# Reading an antibody interface on 8-oxo-dGTP diphosphatase

A glutamate on one strand of the target sits where the antibody's two chains meet, with a lysine, a serine, an aromatic ring and another glutamate gathered around it. The target is a bacterial 8-oxo-dGTP diphosphatase, and the binder is an antibody Fv.

Target sequence: MNQRIEVVGAVIVKEGKVLCTQRSVTMRLPHKWEFPGGKVEAGETLKEALVREIKEELDCVIQVNEKITRTEFDYTKSKIALNTFYCSLKGDDIELLEHEAMKWVAPKELLKLTWAPADIPTVRMIMRQMND

Starting design: VH: EVQLVQSGAEVKKPGSSVKVSCKASGGSSKNASYSWVRQAPGQGLEWMGVISLLSGTTNYAQKFQGRVTITADESTSTAYMELSSLRSEDTAVYYCARKEFNILQMTSVQYWGQGTLVTVSS VL: NFMLTQPHSVSESPGKTVTISCTRSSGGIEYDNVQWYQQRPGSAPTTVIYDNSKRFSGVPDRFSGSIDSSSNSASLTISGLKTEDEADYYCQSEDDRLDEDVFGGGTKLTVL

The two are predicted to dock like this:
Amino acid sequence: MNQRIEVVGAVIVKEGKVLCTQRSVTMRLPHKWEFPGGKVEAGETLKEALVREIKEELDCVIQVNEKITRTEFDYTKSKIALNTFYCSLKGDDIELLEHEAMKWVAPKELLKLTWAPADIPTVRMIMRQMND
Amino acid sequence: EVQLVQSGAEVKKPGSSVKVSCKASGGSSKNASYSWVRQAPGQGLEWMGVISLLSGTTNYAQKFQGRVTITADESTSTAYMELSSLRSEDTAVYYCARKEFNILQMTSVQYWGQGTLVTVSS
Amino acid sequence: NFMLTQPHSVSESPGKTVTISCTRSSGGIEYDNVQWYQQRPGSAPTTVIYDNSKRFSGVPDRFSGSIDSSSNSASLTISGLKTEDEADYYCQSEDDRLDEDVFGGGTKLTVL
């Protein structure tokens, strides 16, 4: 049985909108929208991994806040658990170092984007928590 | 301001079960969870478990797995903790705590009930 | 799991300042927000500090919270001590892998 890979994702909120990032052509699931993040490395807590990934991908520092959900998702070749967290920016500057695009999206508009499948349960939770 | 009122003290025999209630007033957020924390006489705080109101999911400390059940009834704004197979070492004050997450401010604030003394004696 | 270690007791005179430490055994203190609870004798705990440094409503500004990544610890500082501050104080953080709350062992503050 393949061991499940722990992955983290940041739901960065600013002025009631959510930062969404688009996967580049070189990534798996190219052009799909996702919350930025990545794999947890050995010895890291989930939040340590998330701060590191966001610095690497967006060149910014975040405060990691409340956990949203843990989504288990089974791809053909791998099993992941995506742990998502609400985050806030400690500064204003974002630089896309890996993603193709970014967009600040109101919660009511989130499902208009085409999401990577593992991110969809988080999208639905955000809509319940921020709109409901 | 959220206020939490718990059910009254109970005296129980070993081997029985207890169910403690926790009624919330003043809170309106669906972005909330209830935790149960106990405190044996002269001891510190011991986390037992949590229920998320939005998802309905629970998570229990390993020590209590199989003996504790946490539920919530949103229609009455009441959470419950049931502990079965009681032993003398389960004598403690049982607290409910409600954590509310404000997404706009990115803050999590926890409110505490007054506590419920459960005494387990033969 | 990580542990949060607090001194068993501290004491100080009215009008003075006391600091209660809370040291995290593994994982960075800066990544999981620290709460501080006050428990007066015979009473339930109440929130004093949440999210490392934010005062709960009605808590006087002589209470402050901070974290220090170099020592991997959080601190509760109480200035202008009053006899009413005599209580047990607990720090708390989350274990984000287990989705559990972790409490420190508690610190008894005596105001003499």

Numbering runs sequentially along each chain, not by an antibody scheme. Binder residues are labelled heavy-chain or light-chain, and all others, including that strand glutamate, Glu66, belong to the target. Every structure here, like every gain, loss or tie, is a computed estimate rather than a measurement. Each trial makes one swap in the current lead, which at first is the starting design.

## 1. Light-chain Y31R

Against the current lead, light-chain Y31R is predicted to lose heavily on binding. Light-chain Tyr31, in CDR-L1, lies against Lys47, Glu48 and Val51 on a target helix. With arginine, the antibody cannot be placed reliably, so there are no new contacts to read. Losing the ring and bringing positive charge near Lys47 may both hurt. Tyrosine stays.

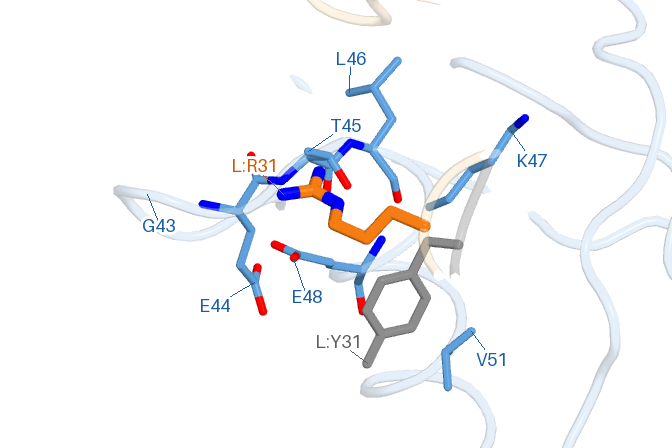
Light-chain Y31R laid onto the earlier pose, with the old side chain gray, the new one orange, and target residues including Lys47, Glu48 and Val51 blue. In every panel, a dashed line is a polar contact in that particular model; a bond that most other predictions lack is treated as absent in the text.

## 2. Light-chain Y31F

The computed effect of light-chain Y31F on binding is roughly neutral. Phenylalanine covers Lys47, Glu48 and Val51 just as tyrosine does. The two differ only by a hydroxyl, so the ring appears to do the useful work. The current lead is unchanged.

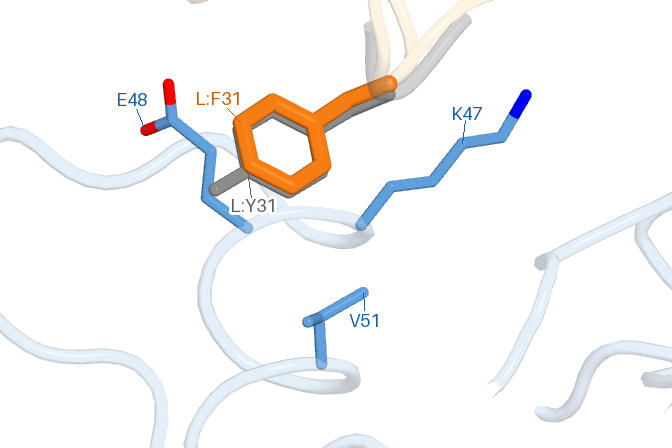
Light-chain Y31F beside target Lys47, Glu48 and Val51.

## 3. Light-chain D96N

Following light-chain D96N, the target is expected to be bound about as well as by the current lead. Light-chain Asp96, in CDR-L3, rests against Leu46 and Lys47 and hydrogen-bonds to their backbone. Asparagine instead touches Phe85 and bonds through its own backbone to Lys67, while light-chain Gly28 loses its hydrogen bond to Glu48. The new contacts may offset the lost ones. The swap is not kept.

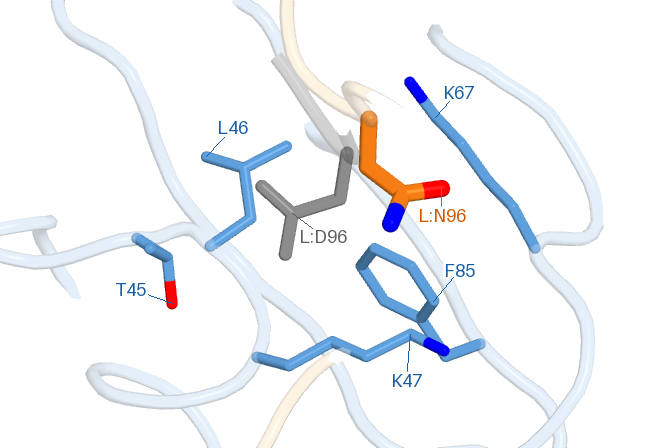
Light-chain D96N with target Leu46, Lys47, Lys67 and Phe85.

## 4. Light-chain D96L

The predicted consequence of light-chain D96L is weakened binding. Leucine's side chain cannot make aspartate's hydrogen bonds to Leu46 and Lys47. It settles against Lys47, Lys67 and Phe85, with a backbone bond to Lys67, and the salt bridge from light-chain Asp32 to Lys47 disappears. Its packing may be too poor to repay what is given up. Aspartate remains.

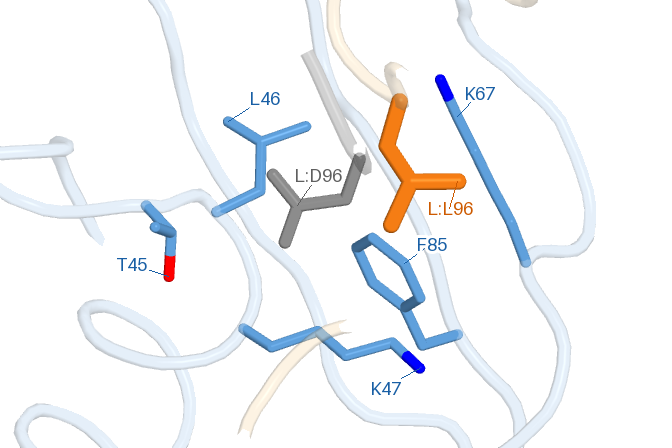
Light-chain D96L among target Leu46, Lys47, Lys67 and Phe85.

## 5. Heavy-chain S108G

As a result of heavy-chain S108G, modelled affinity is lost. Heavy-chain Ser108, in CDR-H3, hydrogen-bonds to Glu66, whereas glycine hardly reaches it. A hydroxyl is a good donor for a carboxylate, so its removal is the likely cost, although glycine may also loosen the loop. Serine is retained.

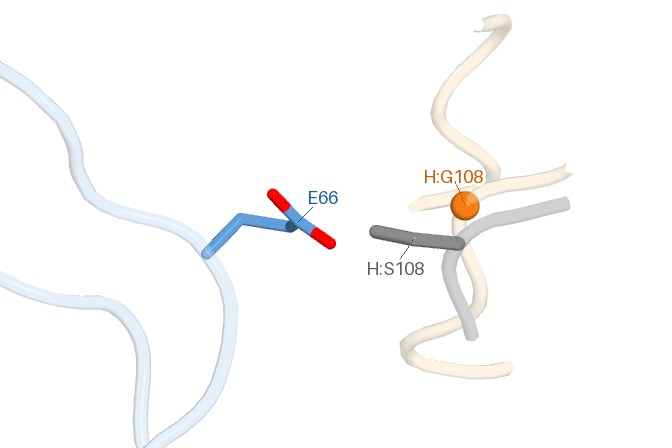
Heavy-chain S108G next to target Glu66.

## 6. Heavy-chain K99R

Against the current lead, heavy-chain K99R is predicted to tie on binding. Heavy-chain Lys99, in CDR-H3, forms a salt bridge with Glu66, and arginine does too. The position seems to accept either shape of positive side chain, with no evident reward for the broader guanidinium group. Lysine stays.

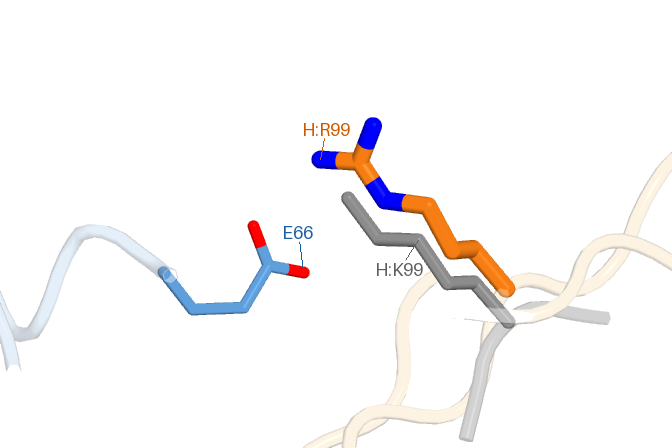
Heavy-chain K99R with target Glu66.

## 7. Heavy-chain I103R

The modelled effect of heavy-chain I103R on binding is detrimental. Heavy-chain Ile103, in CDR-H3, nestles among Tyr86, Gln129 and Met130. Arginine keeps only Met130, adding a hydrogen bond to its backbone. Farther away, the bonds from light-chain Gly28 to Glu48 and from light-chain Asp96 to Leu46 vanish. A patch lined by an aromatic ring and a methionine probably suits a compact hydrophobe better than a long, charged chain. The swap is dropped.

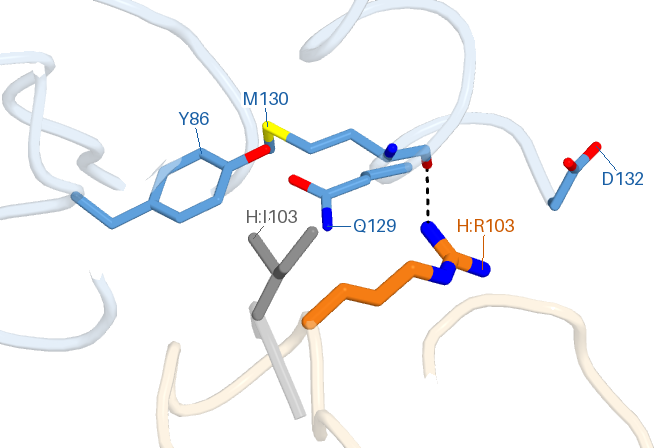
Heavy-chain I103R with target Tyr86, Gln129, Met130 and Asp132.

## 8. Light-chain D96F

Following light-chain D96F, predicted binding is about level with the current lead. Phenylalanine trades aspartate's hydrogen bonds for packing against Lys47, Lys67 and Phe85 and a backbone bond to Lys67. Light-chain Gly28 loses its bond to Glu48, light-chain Tyr31 leaves Val51, and light-chain Asp32 loses its salt bridge to Lys47.

Leucine has the same partners and breaks the same bridge, yet fares worse, so the contacts do not explain the difference. Aspartate is kept.

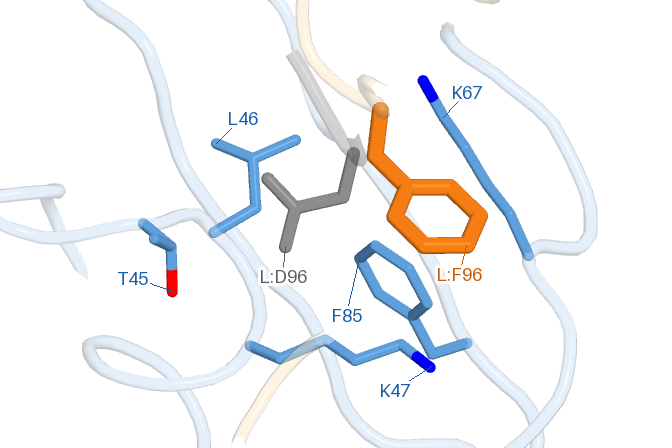
Light-chain D96F near target Leu46, Lys47, Lys67 and Phe85.

## 9. Heavy-chain F101L

The expected consequence of heavy-chain F101L is weaker binding. Heavy-chain Phe101, in CDR-H3, spans Glu66 and Tyr86, but leucine reaches only Glu66. Both side chains are hydrophobic, which suggests that the ring's reach or its aromatic contact with Tyr86 is what matters. Phenylalanine remains.

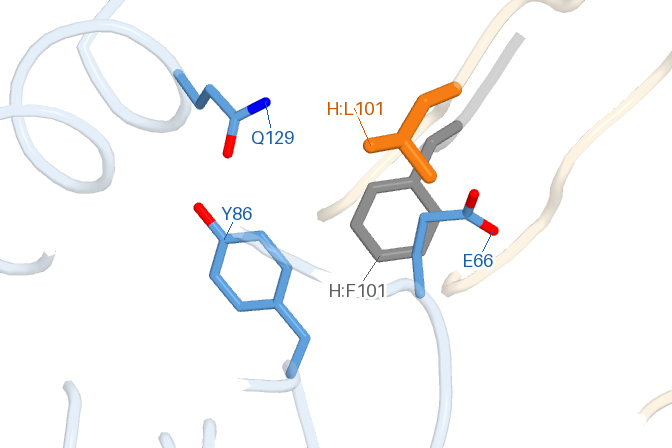
Heavy-chain F101L with target Glu66, Tyr86 and Gln129.

## 10. Heavy-chain S52N

As a result of heavy-chain S52N, computed affinity is essentially neither gained nor lost. Heavy-chain Ser52, in CDR-H2, has no lasting contact with the target, and neither does asparagine. Exchanging small polar side chains here apparently matters little. The current lead stands.

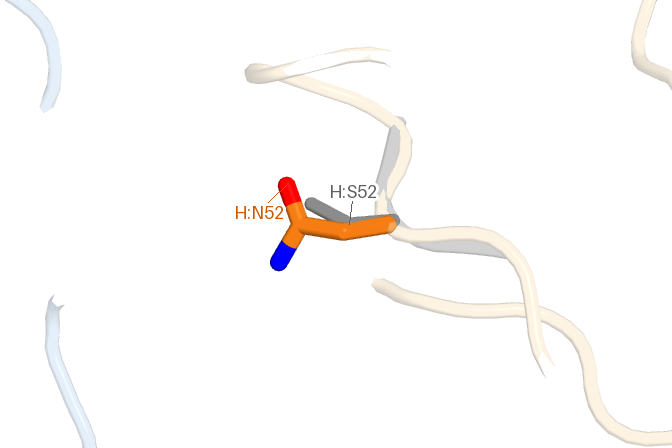
Heavy-chain S52N, with no target residue close enough to draw.

## 11. Light-chain G28Y

Against the current lead, light-chain G28Y is expected to lose on binding. Light-chain Gly28, in CDR-L1, hydrogen-bonds to Glu48 through its backbone, while tyrosine merely leans on that residue. Light-chain Tyr31 also slips off Lys47, although heavy-chain Ile103 picks up Val13. Glycine permits backbone shapes that other residues resist, so a bulky replacement may disturb the loop's fit to the helix. Glycine stays.

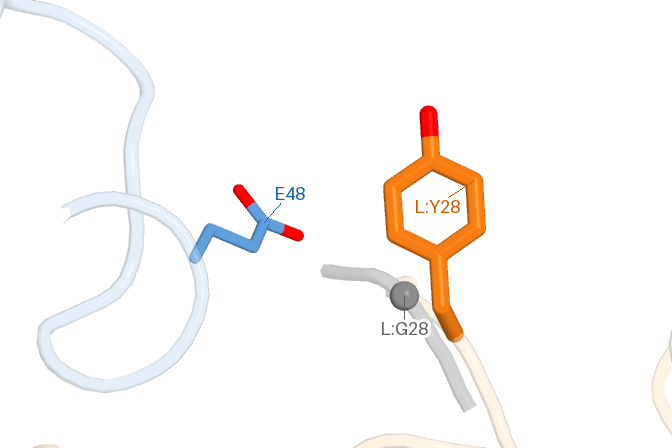
Light-chain G28Y beside target Glu48.

## 12. Light-chain D99M

The predicted effect of light-chain D99M on binding is unfavorable. Light-chain Asp99, in CDR-L3, forms a salt bridge with Lys67 on a target loop, which uncharged methionine only grazes. Nearby, light-chain Asp96 gains contact with Phe85 but loses its bond to the Leu46 backbone. The missing charge pair is the simplest explanation. The swap is discarded.

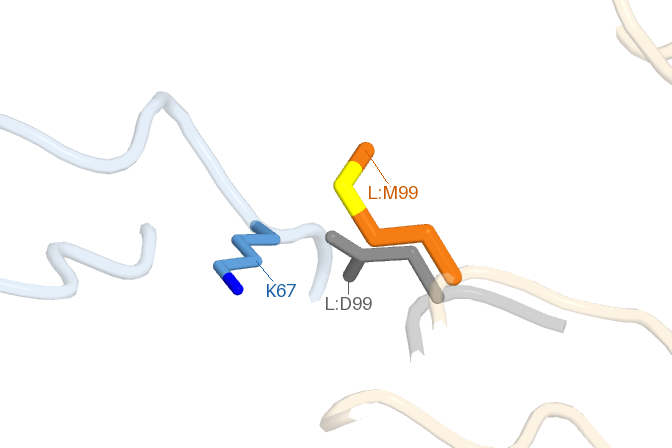
Light-chain D99M next to target Lys67.

## 13. Heavy-chain S52F

Following heavy-chain S52F, the target is predicted to be bound better than by the current lead. Neither serine nor phenylalanine touches the target consistently, so direct contact does not explain the gain. Elsewhere, heavy-chain Met106 in CDR-H3 now reaches Cys87. Perhaps the ring braces the neighboring loops in a way that serine and asparagine cannot. This variant becomes the current lead.

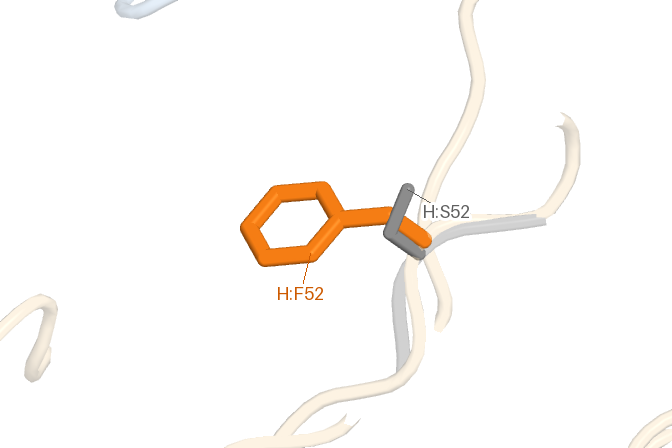
Heavy-chain S52F, with no target residue near enough to appear.

## 14. Light-chain D32H

The computed consequence of light-chain D32H is strengthened binding. Light-chain Asp32, in CDR-L1, lies against Lys47 and forms a salt bridge with it. Histidine gives up the bridge but keeps the packing, and it also touches and hydrogen-bonds to Thr45. Light-chain Tyr31 loses contact with Lys47.

Surface salt bridges often yield little because water already solvates both charges well, so a ring that both packs and bonds may be worth more here. The swap joins heavy-chain S52F in the current lead.

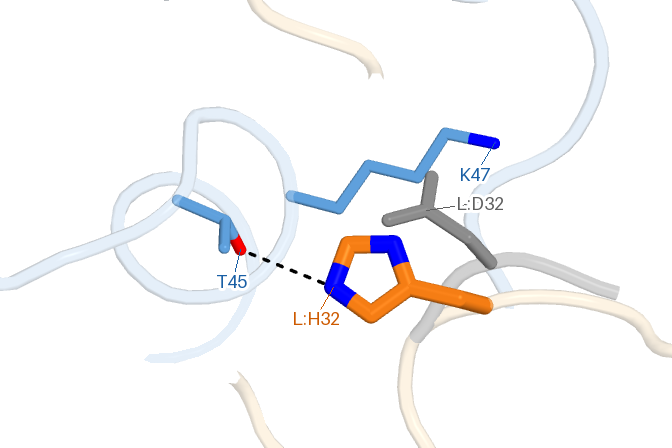
Light-chain D32H with target Thr45 and Lys47.

## 15. Light-chain Y31K

As a result of light-chain Y31K, predicted affinity falls sharply. In the current lead, light-chain Tyr31 covers Glu48 and Val51. The lysine variant yields no trustworthy binding arrangement, so its contacts are unknown. Since arginine also fares badly and phenylalanine ties, the helix seems to prefer a ring to a flexible positive chain, despite the nearby acid. Tyrosine is retained.

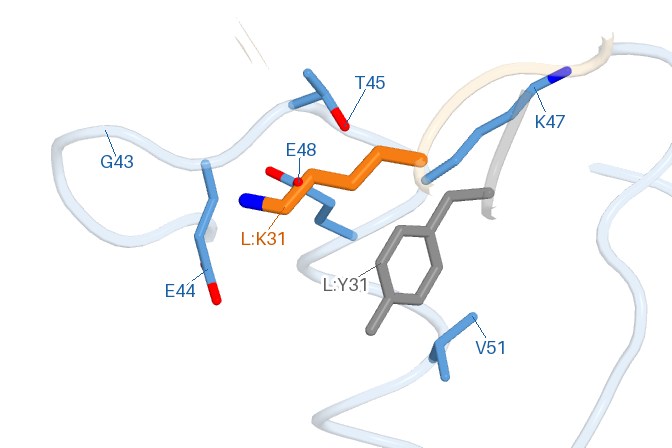
Light-chain Y31K laid onto the earlier pose, near target Lys47, Glu48 and Val51.

## The resulting design and the target's preferences

The best design carries heavy-chain S52F + light-chain D32H. It is predicted to bind far better than the starting design, and its interface is modelled with confidence.

Final design: VH: EVQLVQSGAEVKKPGSSVKVSCKASGGSSKNASYSWVRQAPGQGLEWMGVIFLLSGTTNYAQKFQGRVTITADESTSTAYMELSSLRSEDTAVYYCARKEFNILQMTSVQYWGQGTLVTVSS VL: NFMLTQPHSVSESPGKTVTISCTRSSGGIEYHNVQWYQQRPGSAPTTVIYDNSKRFSGVPDRFSGSIDSSSNSASLTISGLKTEDEADYYCQSEDDRLDEDVFGGGTKLTVL

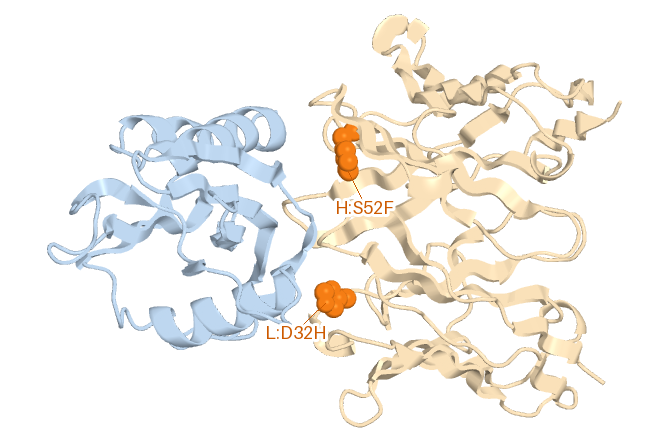
The whole final complex, with the target pale blue, the binder pale orange, and the side chains from heavy-chain S52F + light-chain D32H as orange spheres.

Around Glu66 and Lys67, the predictions favor complementary polar partners: lysine or arginine at heavy-chain 99, serine's hydroxyl at heavy-chain 108, and an acid at light-chain 99. Around Tyr86, they favor an aromatic ring at heavy-chain 101 and a compact hydrophobe at heavy-chain 103. Heavy-chain Met106 shares this patch, and heavy-chain Leu54 covers Met125, Arg128 and Gln129, but neither is tested by a swap.

Along the target's stretch from Thr45 to Val51, the predictions favor glycine at light-chain 28, tyrosine or phenylalanine at light-chain 31, and histidine at light-chain 32. Light-chain 96 accepts aspartate, asparagine or phenylalanine. Away from direct contact, phenylalanine is preferred at heavy-chain 52.

Above all, the predictions argue against lysine or arginine at light-chain 31. They also disfavor a bulky ring at light-chain 28, arginine at heavy-chain 103, leucine at heavy-chain 101 or light-chain 96, and stripping away the polar groups that meet Glu66 and Lys67.